Substitutions in a minibinder against a pentapeptide repeat protein

The site on this target, a pentapeptide repeat protein from Microseira wollei, poses a problem of mixed chemistry. Its loops place hydrophobic side chains and exposed backbone among acidic and basic residues, so a binder must cover nonpolar surface without stranding the charges nearby. All structures and binding outcomes described here are computed, not measured.

Target sequence: MLNNADLRNAQLDGVKLVIADLSNADLTHASWRKAKLMGAILRDSNLSGADLSYADLSDADLRNAKLVGAKLVGANLSAADLSGADLSGANLEGAELSDAKL

Starting design, an 80-residue helical minibinder: SSYSKEDFEEFFRNVDRVARRATSEEDLYDVADVGRENLLEMLEERDPDGDFDDEEYIQRYDDMIDEIIREFEEAEEDDQ

Backbone model:
């Protein structure tokens, strides 16, 4: 369980954290390139400045997450719940957003 | 920070949804394995005042995953 975890600046490229509970985690500036995060619970997490490029975040729960300045280039966000998320400054170039809730 | 019965219901729904959308056997087994570890950890932190039967939750999980795996394997056979 990684809820409330402090993972600032963590190097997590390619990790498999499908359906993991990362709610309320501090993930600022963490690297998650190509991570498998399908169905991950990221409610109220802080992903500001994180690199999520090419990560699979399909079906993820990102309600109220802070994604300020996050890199989401090519990320799969299909069916993700981003309700209330702060995407200010995020780079969503090439991201897949089919059925996502904004 | 303890898990309620509604938290377990949401967990089961999430695993069911994600597992059924898996497009490869590898991804399905990854979801099944991580989900089982998550369930065991949730049971360690569940509401101590709740009326929980931990073994029933574990069996429910295993039954759900077995059904999903069977359906996945049947769909792959149909694609042959």
């Amino acid at each position: 369980m990684l809820n409330n975890a402090d993972l600032r600046n963590a190097q997590l490229d390619g990790v498999k954290l499908v359906i993991a509970d990362l709610s309320n985690a501090d993930l600022t500036h963490a690297s998650w390139r190509k991570a498998k995060l399908m169905g991950a619970i990221l409610r109220d997490s802080n992903l500001s400045g994180a690199d999520l490029s090419y990560a699979d975040l399909s079906d993820a729960d990102l309600r109220n997450a802070k994604l300020v300045g996050a890199k989401l280039v090519g990320a799969n966000l299909s069916a993700a719940d981003l309700s209330g998320a702060d995407l200010s400054g995020a780079n969503l170039e090439g991201a897949e957003l089919s059925d996502a809730k904004l | 920070s303890s898990y309620s019965k509604e938290d377990f219901e949401e967990f089961f729904r999430n695993v069911d949804r994600v597992a059924r959308r898996a497009t490869s056997e590898e991804d399905l087994y990854d979801v099944a394995d991580v989900g089982r570890e998550n369930l065991l950890e949730m049971l360690e932190e569940r509401d101590p005042d709740g009326d929980f039967d931990d073994e029933e939750y574990i069996q429910r999980y295993d039954d759900m995953i077995d059904e999903i795996i069977r359906e996945f394997e049947e769909a792959e056979e149909d694609d042959q």

Each mutant is made from the best design so far and compared with it. Substitutions always refer to the binder.

1. The G50E variant is predicted to bind on par with the starting design. Position 50 lies in a binder loop, where neither glycine nor glutamate keeps in contact with the target. The added charge apparently has nothing to act on, and the substitution is not kept.

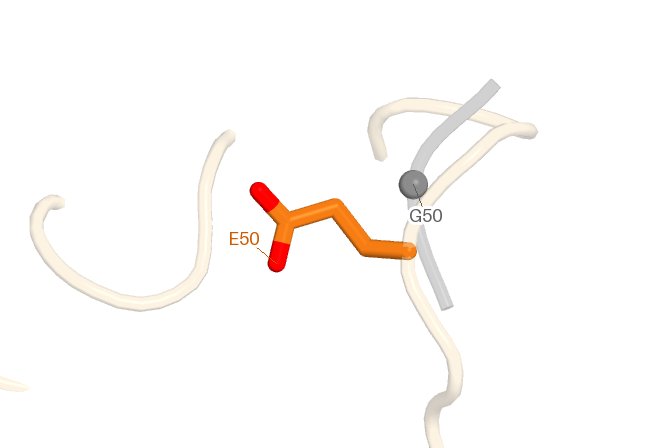
Close-up of G50E, with the old side chain in gray and the new one in orange; target residues, blue in these views, are too distant to be drawn here. In every panel, a dashed line is a polar contact in that particular model; the text follows the consensus of the predictions, so the two can differ.

2. V18H counts as a loss for predicted binding. The binder's Val18, on helix 1, packs against the target's Ile19 and Met38, whereas the histidine mutant cannot be placed on the target with confidence. A larger, polar ring probably suits this hydrophobic patch poorly.

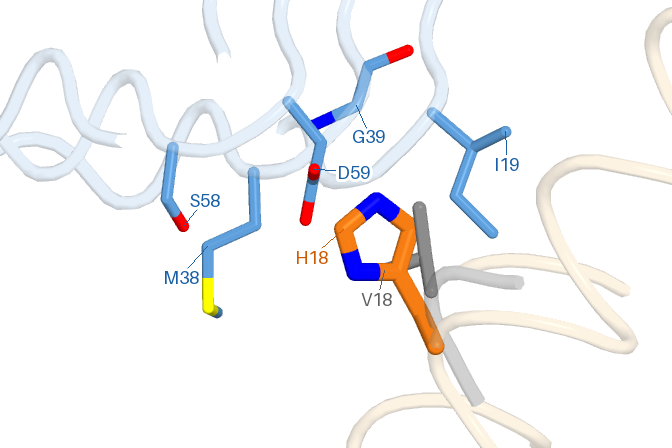
Close-up of V18H with target residues Ile19, Met38, Gly39, Ser58 and Asp59.

3. V15F is likely a setback in the modelled complex. Val15 on binder helix 1 only grazes the target's Ile19, and phenylalanine leaves the binding geometry uncertain. A light contact need not mean spare room, and the ring may be too large for the gap.

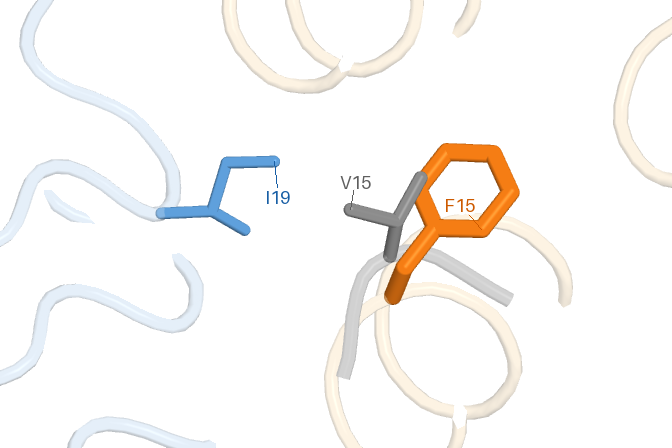
Close-up of V15F with target residue Ile19.

4. The N38T variant is expected to bind about as well as the starting design. Asn38 on binder helix 2 hydrogen-bonds to the backbone of the target's Ile19, while threonine makes no lasting contact. That bond therefore seems dispensable, but the substitution offers no gain and asparagine stays.

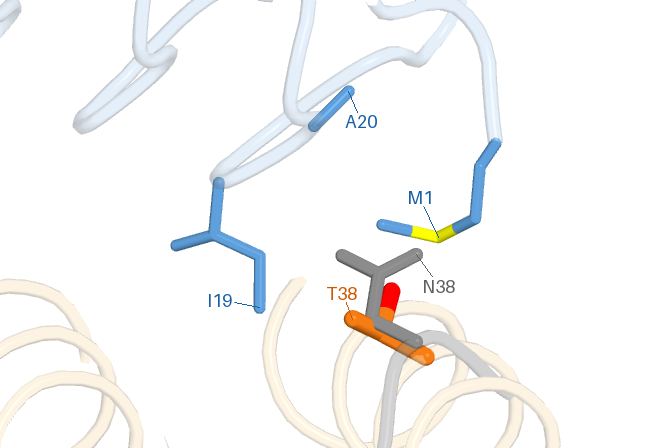
Close-up of N38T with target residues Met1, Ile19 and Ala20.

5. D30N together with N38D rates as a loss for computed binding. On binder helix 2, Asp30 packs against the target's Lys16 and forms a salt bridge with it, while Asn38 bonds to the target backbone. The mutant neutralizes the first position, charges the second and has no reliable placement. This comparison alone cannot separate the two effects.

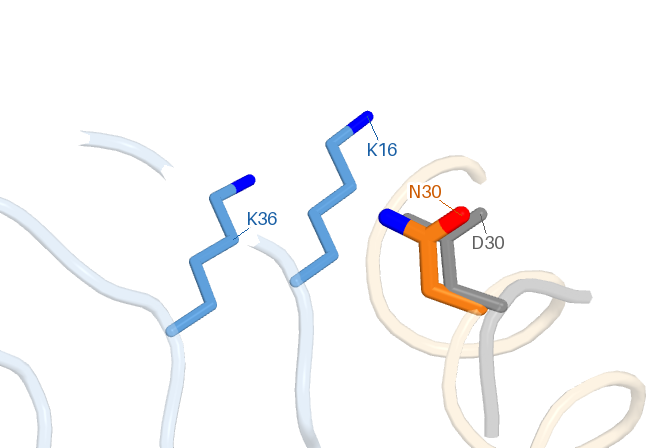
Close-up of D30N with target residues Lys16 and Lys36.

6. N38D alone is also a predicted setback. The binder's bond to the backbone of target Ile19 gives way to an unresolved binding geometry. Since threonine is tolerated without that bond, the likelier cause is the negative charge, which would be unfavorable near backbone carbonyl oxygens. N38D could thus explain the previous result, leaving the effect of D30N unknown.

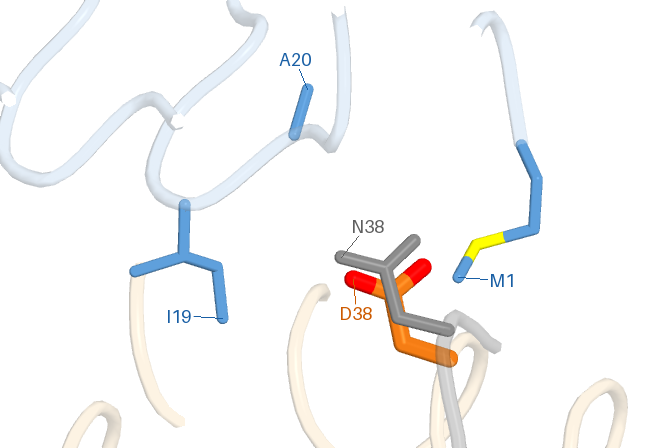
Close-up of N38D with target residues Met1, Ile19 and Ala20.

7. The variant combining R17D and V18I is expected to bind more weakly than the starting design. On binder helix 1, Arg17 packs against the target's Asp59 and pairs with its charge, while Val18 rests on the target's Ile19 and Met38. No dependable arrangement emerges for the mutant. Aspartate may repel Asp59 and isoleucine may crowd the patch, but neither substitution is tested alone.

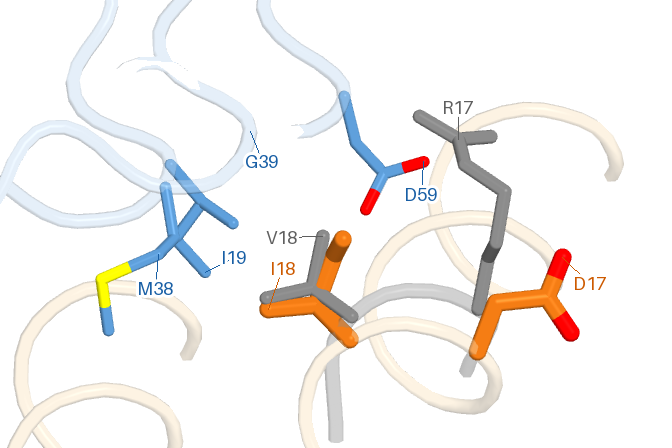
Close-up of V18I and R17D with target residues Ile19, Met38, Gly39 and Asp59.

8. N14H counts as a gain for predicted binding. Asn14 on binder helix 1 hydrogen-bonds to the backbone of the target's Gly39. Histidine preserves that bond and also packs against Gly39, as the binder's Val18 now does too. Glycine leaves its backbone exposed, which plausibly suits a flat ring able to both cover it and bond to it. This mutant becomes the best design so far.

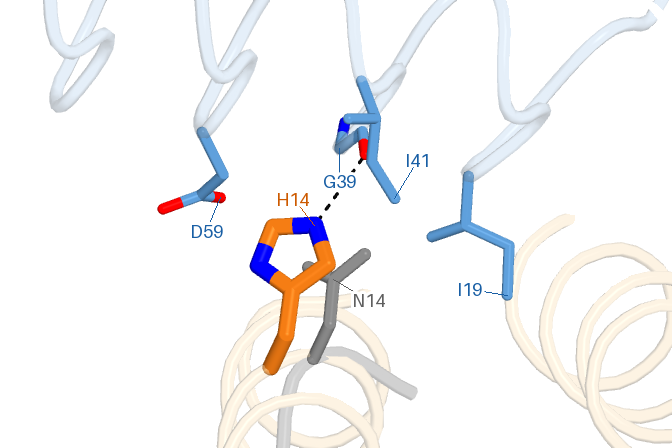
Close-up of N14H with target residues Ile19, Gly39, Ile41 and Asp59.

9. E45N is likely a wash for computed binding. Neither glutamate nor asparagine at this position on binder helix 2 engages the target consistently, so removing the charge appears to matter little. Glu45 is retained.

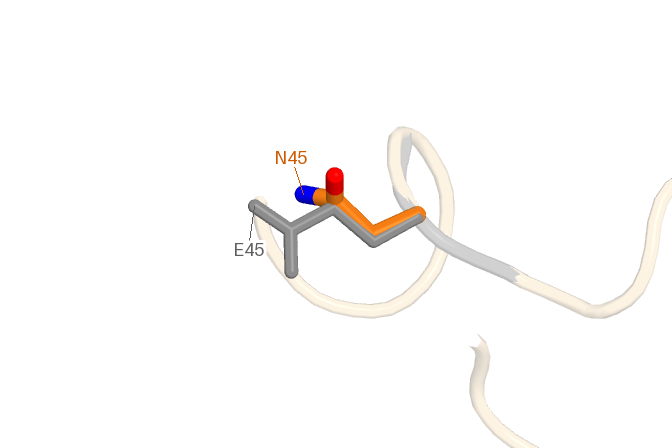
Close-up of E45N, with the old binder laid onto the new pose and no target residue near enough to be drawn.

10. The Y29E variant is predicted to match the best design so far. Tyr29 sits on binder helix 2 beside the contacting Asp30, yet makes no sustained contact with the target, and neither does glutamate. Neighboring residues on a helix point in different directions, which may explain the tolerance. The substitution is not kept.

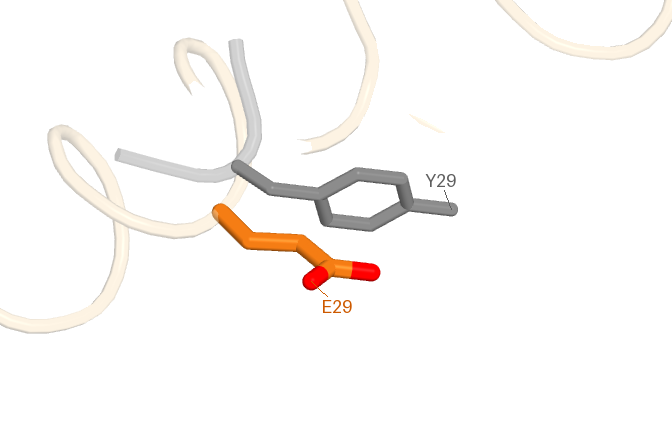
Close-up of Y29E, with no target residue near enough to be drawn.

11. R21Q with E41D rates as a loss for modelled binding. Arg21 on binder helix 1 packs against the target's Asp59 in a salt bridge, and Glu41 on helix 2 lies against the target's Met1. The mutant's position on the target is uncertain. Glutamine cannot supply the positive charge and aspartate has a shorter reach, so either could be responsible.

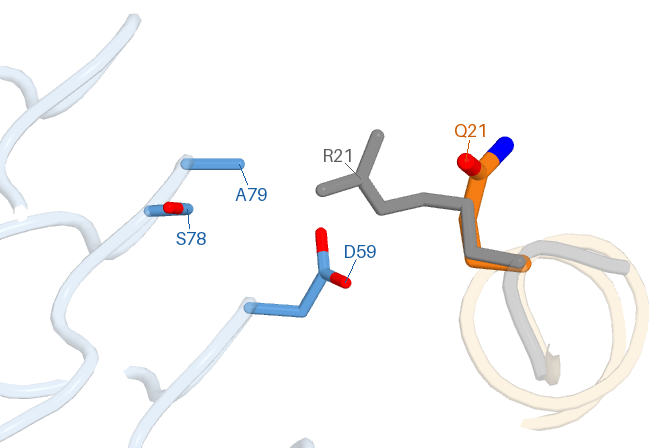
Close-up of R21Q with target residues Asp59, Ser78 and Ala79.

12. R17K with V31W is predicted to be a large setback. The binder's Arg17 pairs with the target's Asp59, and Val31 on helix 2 packs against the target's Val18. The mutant yields no trustworthy model of the complex. Lysine conserves the charge whereas tryptophan adds considerable bulk, making crowding at position 31 a plausible cause, although the pair does not isolate it.

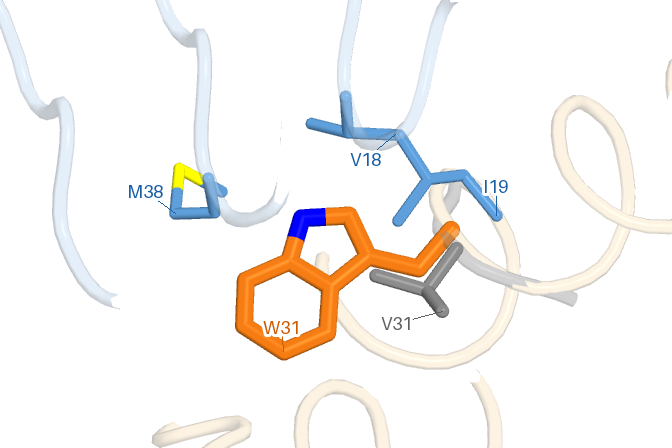
Close-up of V31W with target residues Val18, Ile19 and Met38, the variant being laid onto the earlier design's pose.

13. The R17M variant is expected to bind more weakly than the best design so far. Methionine on binder helix 1 still packs against the target's Asp59, but the salt bridge made by arginine is gone. Because the packing survives, the result suggests that charge pairing contributes here and that a long nonpolar chain cannot replace it.

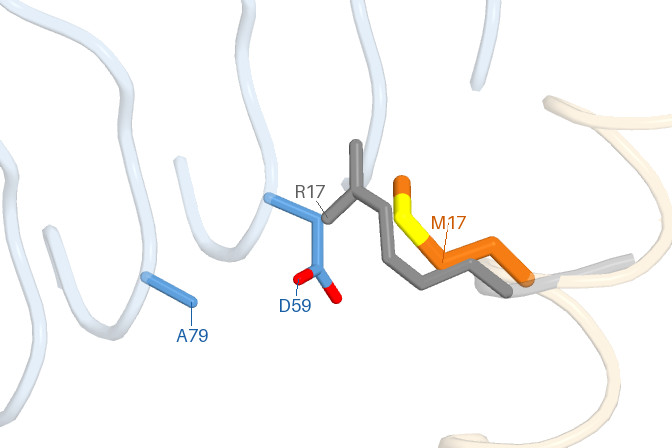
Close-up of R17M with target residues Asp59 and Ala79.

14. A22M counts as a gain for computed binding. Ala22, in the binder loop after helix 1, has no persistent contact, whereas methionine reaches the target's Met38. The binder's Val18 and Asp27 lose their packing on that residue in exchange. A flexible, hydrophobic chain seems to cover Met38 better, and A22M joins N14H in the best design so far.

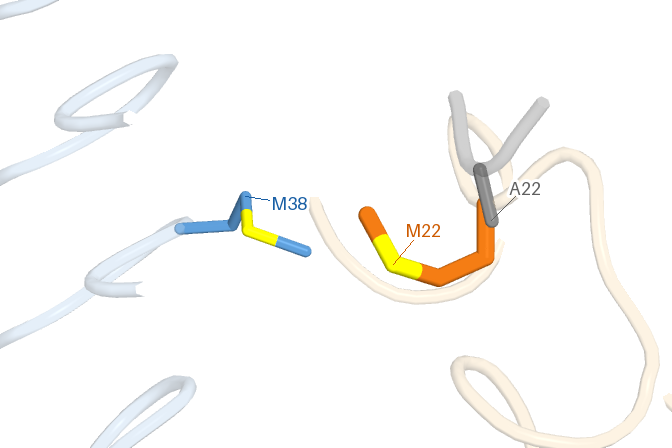
Close-up of A22M with target residue Met38.

15. N38Q is likely a setback for predicted binding. The hydrogen bond from binder Asn38 to the backbone of target Ile19 is replaced by glancing contacts with the target's Ile19, Asp21 and Ile41. Threonine also lacks the bond and fared no worse in an earlier design, so the longer glutamine may simply fit this space poorly.

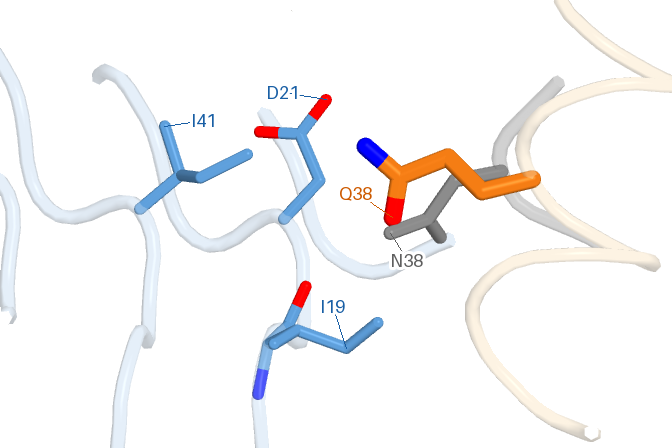
Close-up of N38Q with target residues Ile19, Asp21 and Ile41.

16. The V18W variant is predicted to bind far more weakly than the best design so far. The binder's Val18 now packs among the target's Ile19, Gly39 and Asp59, and with tryptophan no binding arrangement is well supported. Every mutant that enlarges this residue fares worse, consistent with a tight space that valine already fills.

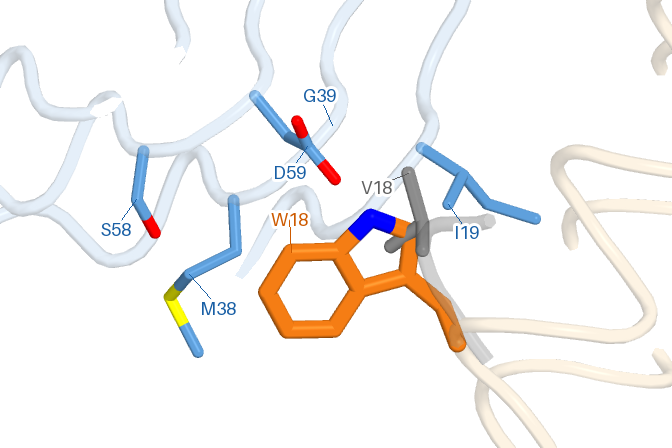
Close-up of V18W with target residues Ile19, Met38, Gly39, Ser58 and Asp59.

17. V34G with D79S rates as a large gain for predicted binding. Val34 on binder helix 2 packs against the target's Ile19, while glycine only brushes the target's Val18 and Ile19. Position 79, on helix 3, makes no regular contact before or after. Elsewhere, the binder's Phe11 and Val15 gain packing on Ile19 and its Tyr3 hydrogen-bonds to the target's Asp21, while its Glu26 loses a salt bridge to the target's Lys16. Removing the valine may let Ile19 settle between the helices, but neither substitution is tested alone. Both are carried forward.

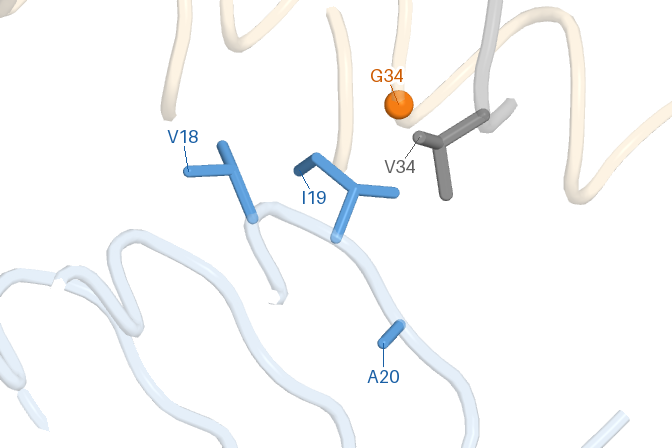
Close-up of V34G with target residues Val18, Ile19 and Ala20.

This last mutant is the best design overall. It carries N14H, A22M, V34G and D79S, has a confidently modelled interface, and is predicted to bind far better than the starting design.

Final design: SSYSKEDFEEFFRHVDRVARRMTSEEDLYDVADGGRENLLEMLEERDPDGDFDDEEYIQRYDDMIDEIIREFEEAEEDSQ

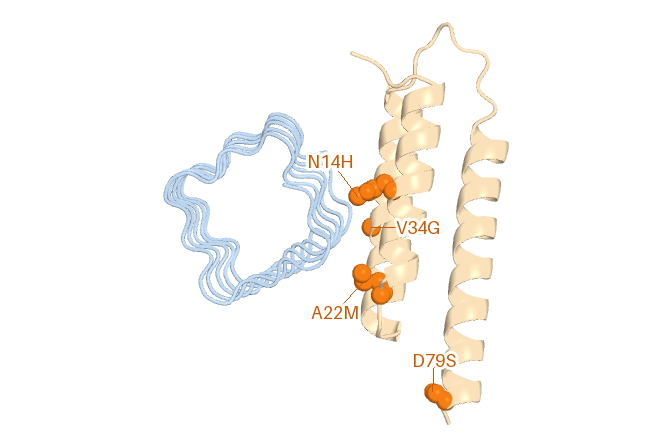
The whole final complex, with the target in pale blue, the binder in pale orange and the side chains that differ from the start as orange spheres.

The predictions favor a close-fitting hydrophobic center around the target's Ile19, formed by the binder's Phe11, Val15, Val18 and Val31, with a possible benefit from leaving room at position 34. They also favor a ring that can hydrogen-bond, such as His14, over the target's Gly39, and a flexible nonpolar chain, such as Met22, on its Met38.

Complementary charges border this center. The binder's Arg21 pairs with the target's Asp59, Glu10 with its Arg63, and Glu26, Asp27 and Asp30 with its Lys36, the last also reaching Lys16. Arginine is preferred to methionine at binder position 17, although its salt bridge is absent from the final model. The binder's Tyr3 and Glu41 cover the target's Met1, and position 38 does best with a small, neutral polar residue, either asparagine or threonine.

The computed results argue against large rings at binder positions 15 and 18 and probably 31, against a negative charge or longer chain at 38, and against removing positive charge opposite the target's Asp59. Single substitutions that stay clear of the target, at 29, 45 and 50, make little predicted difference.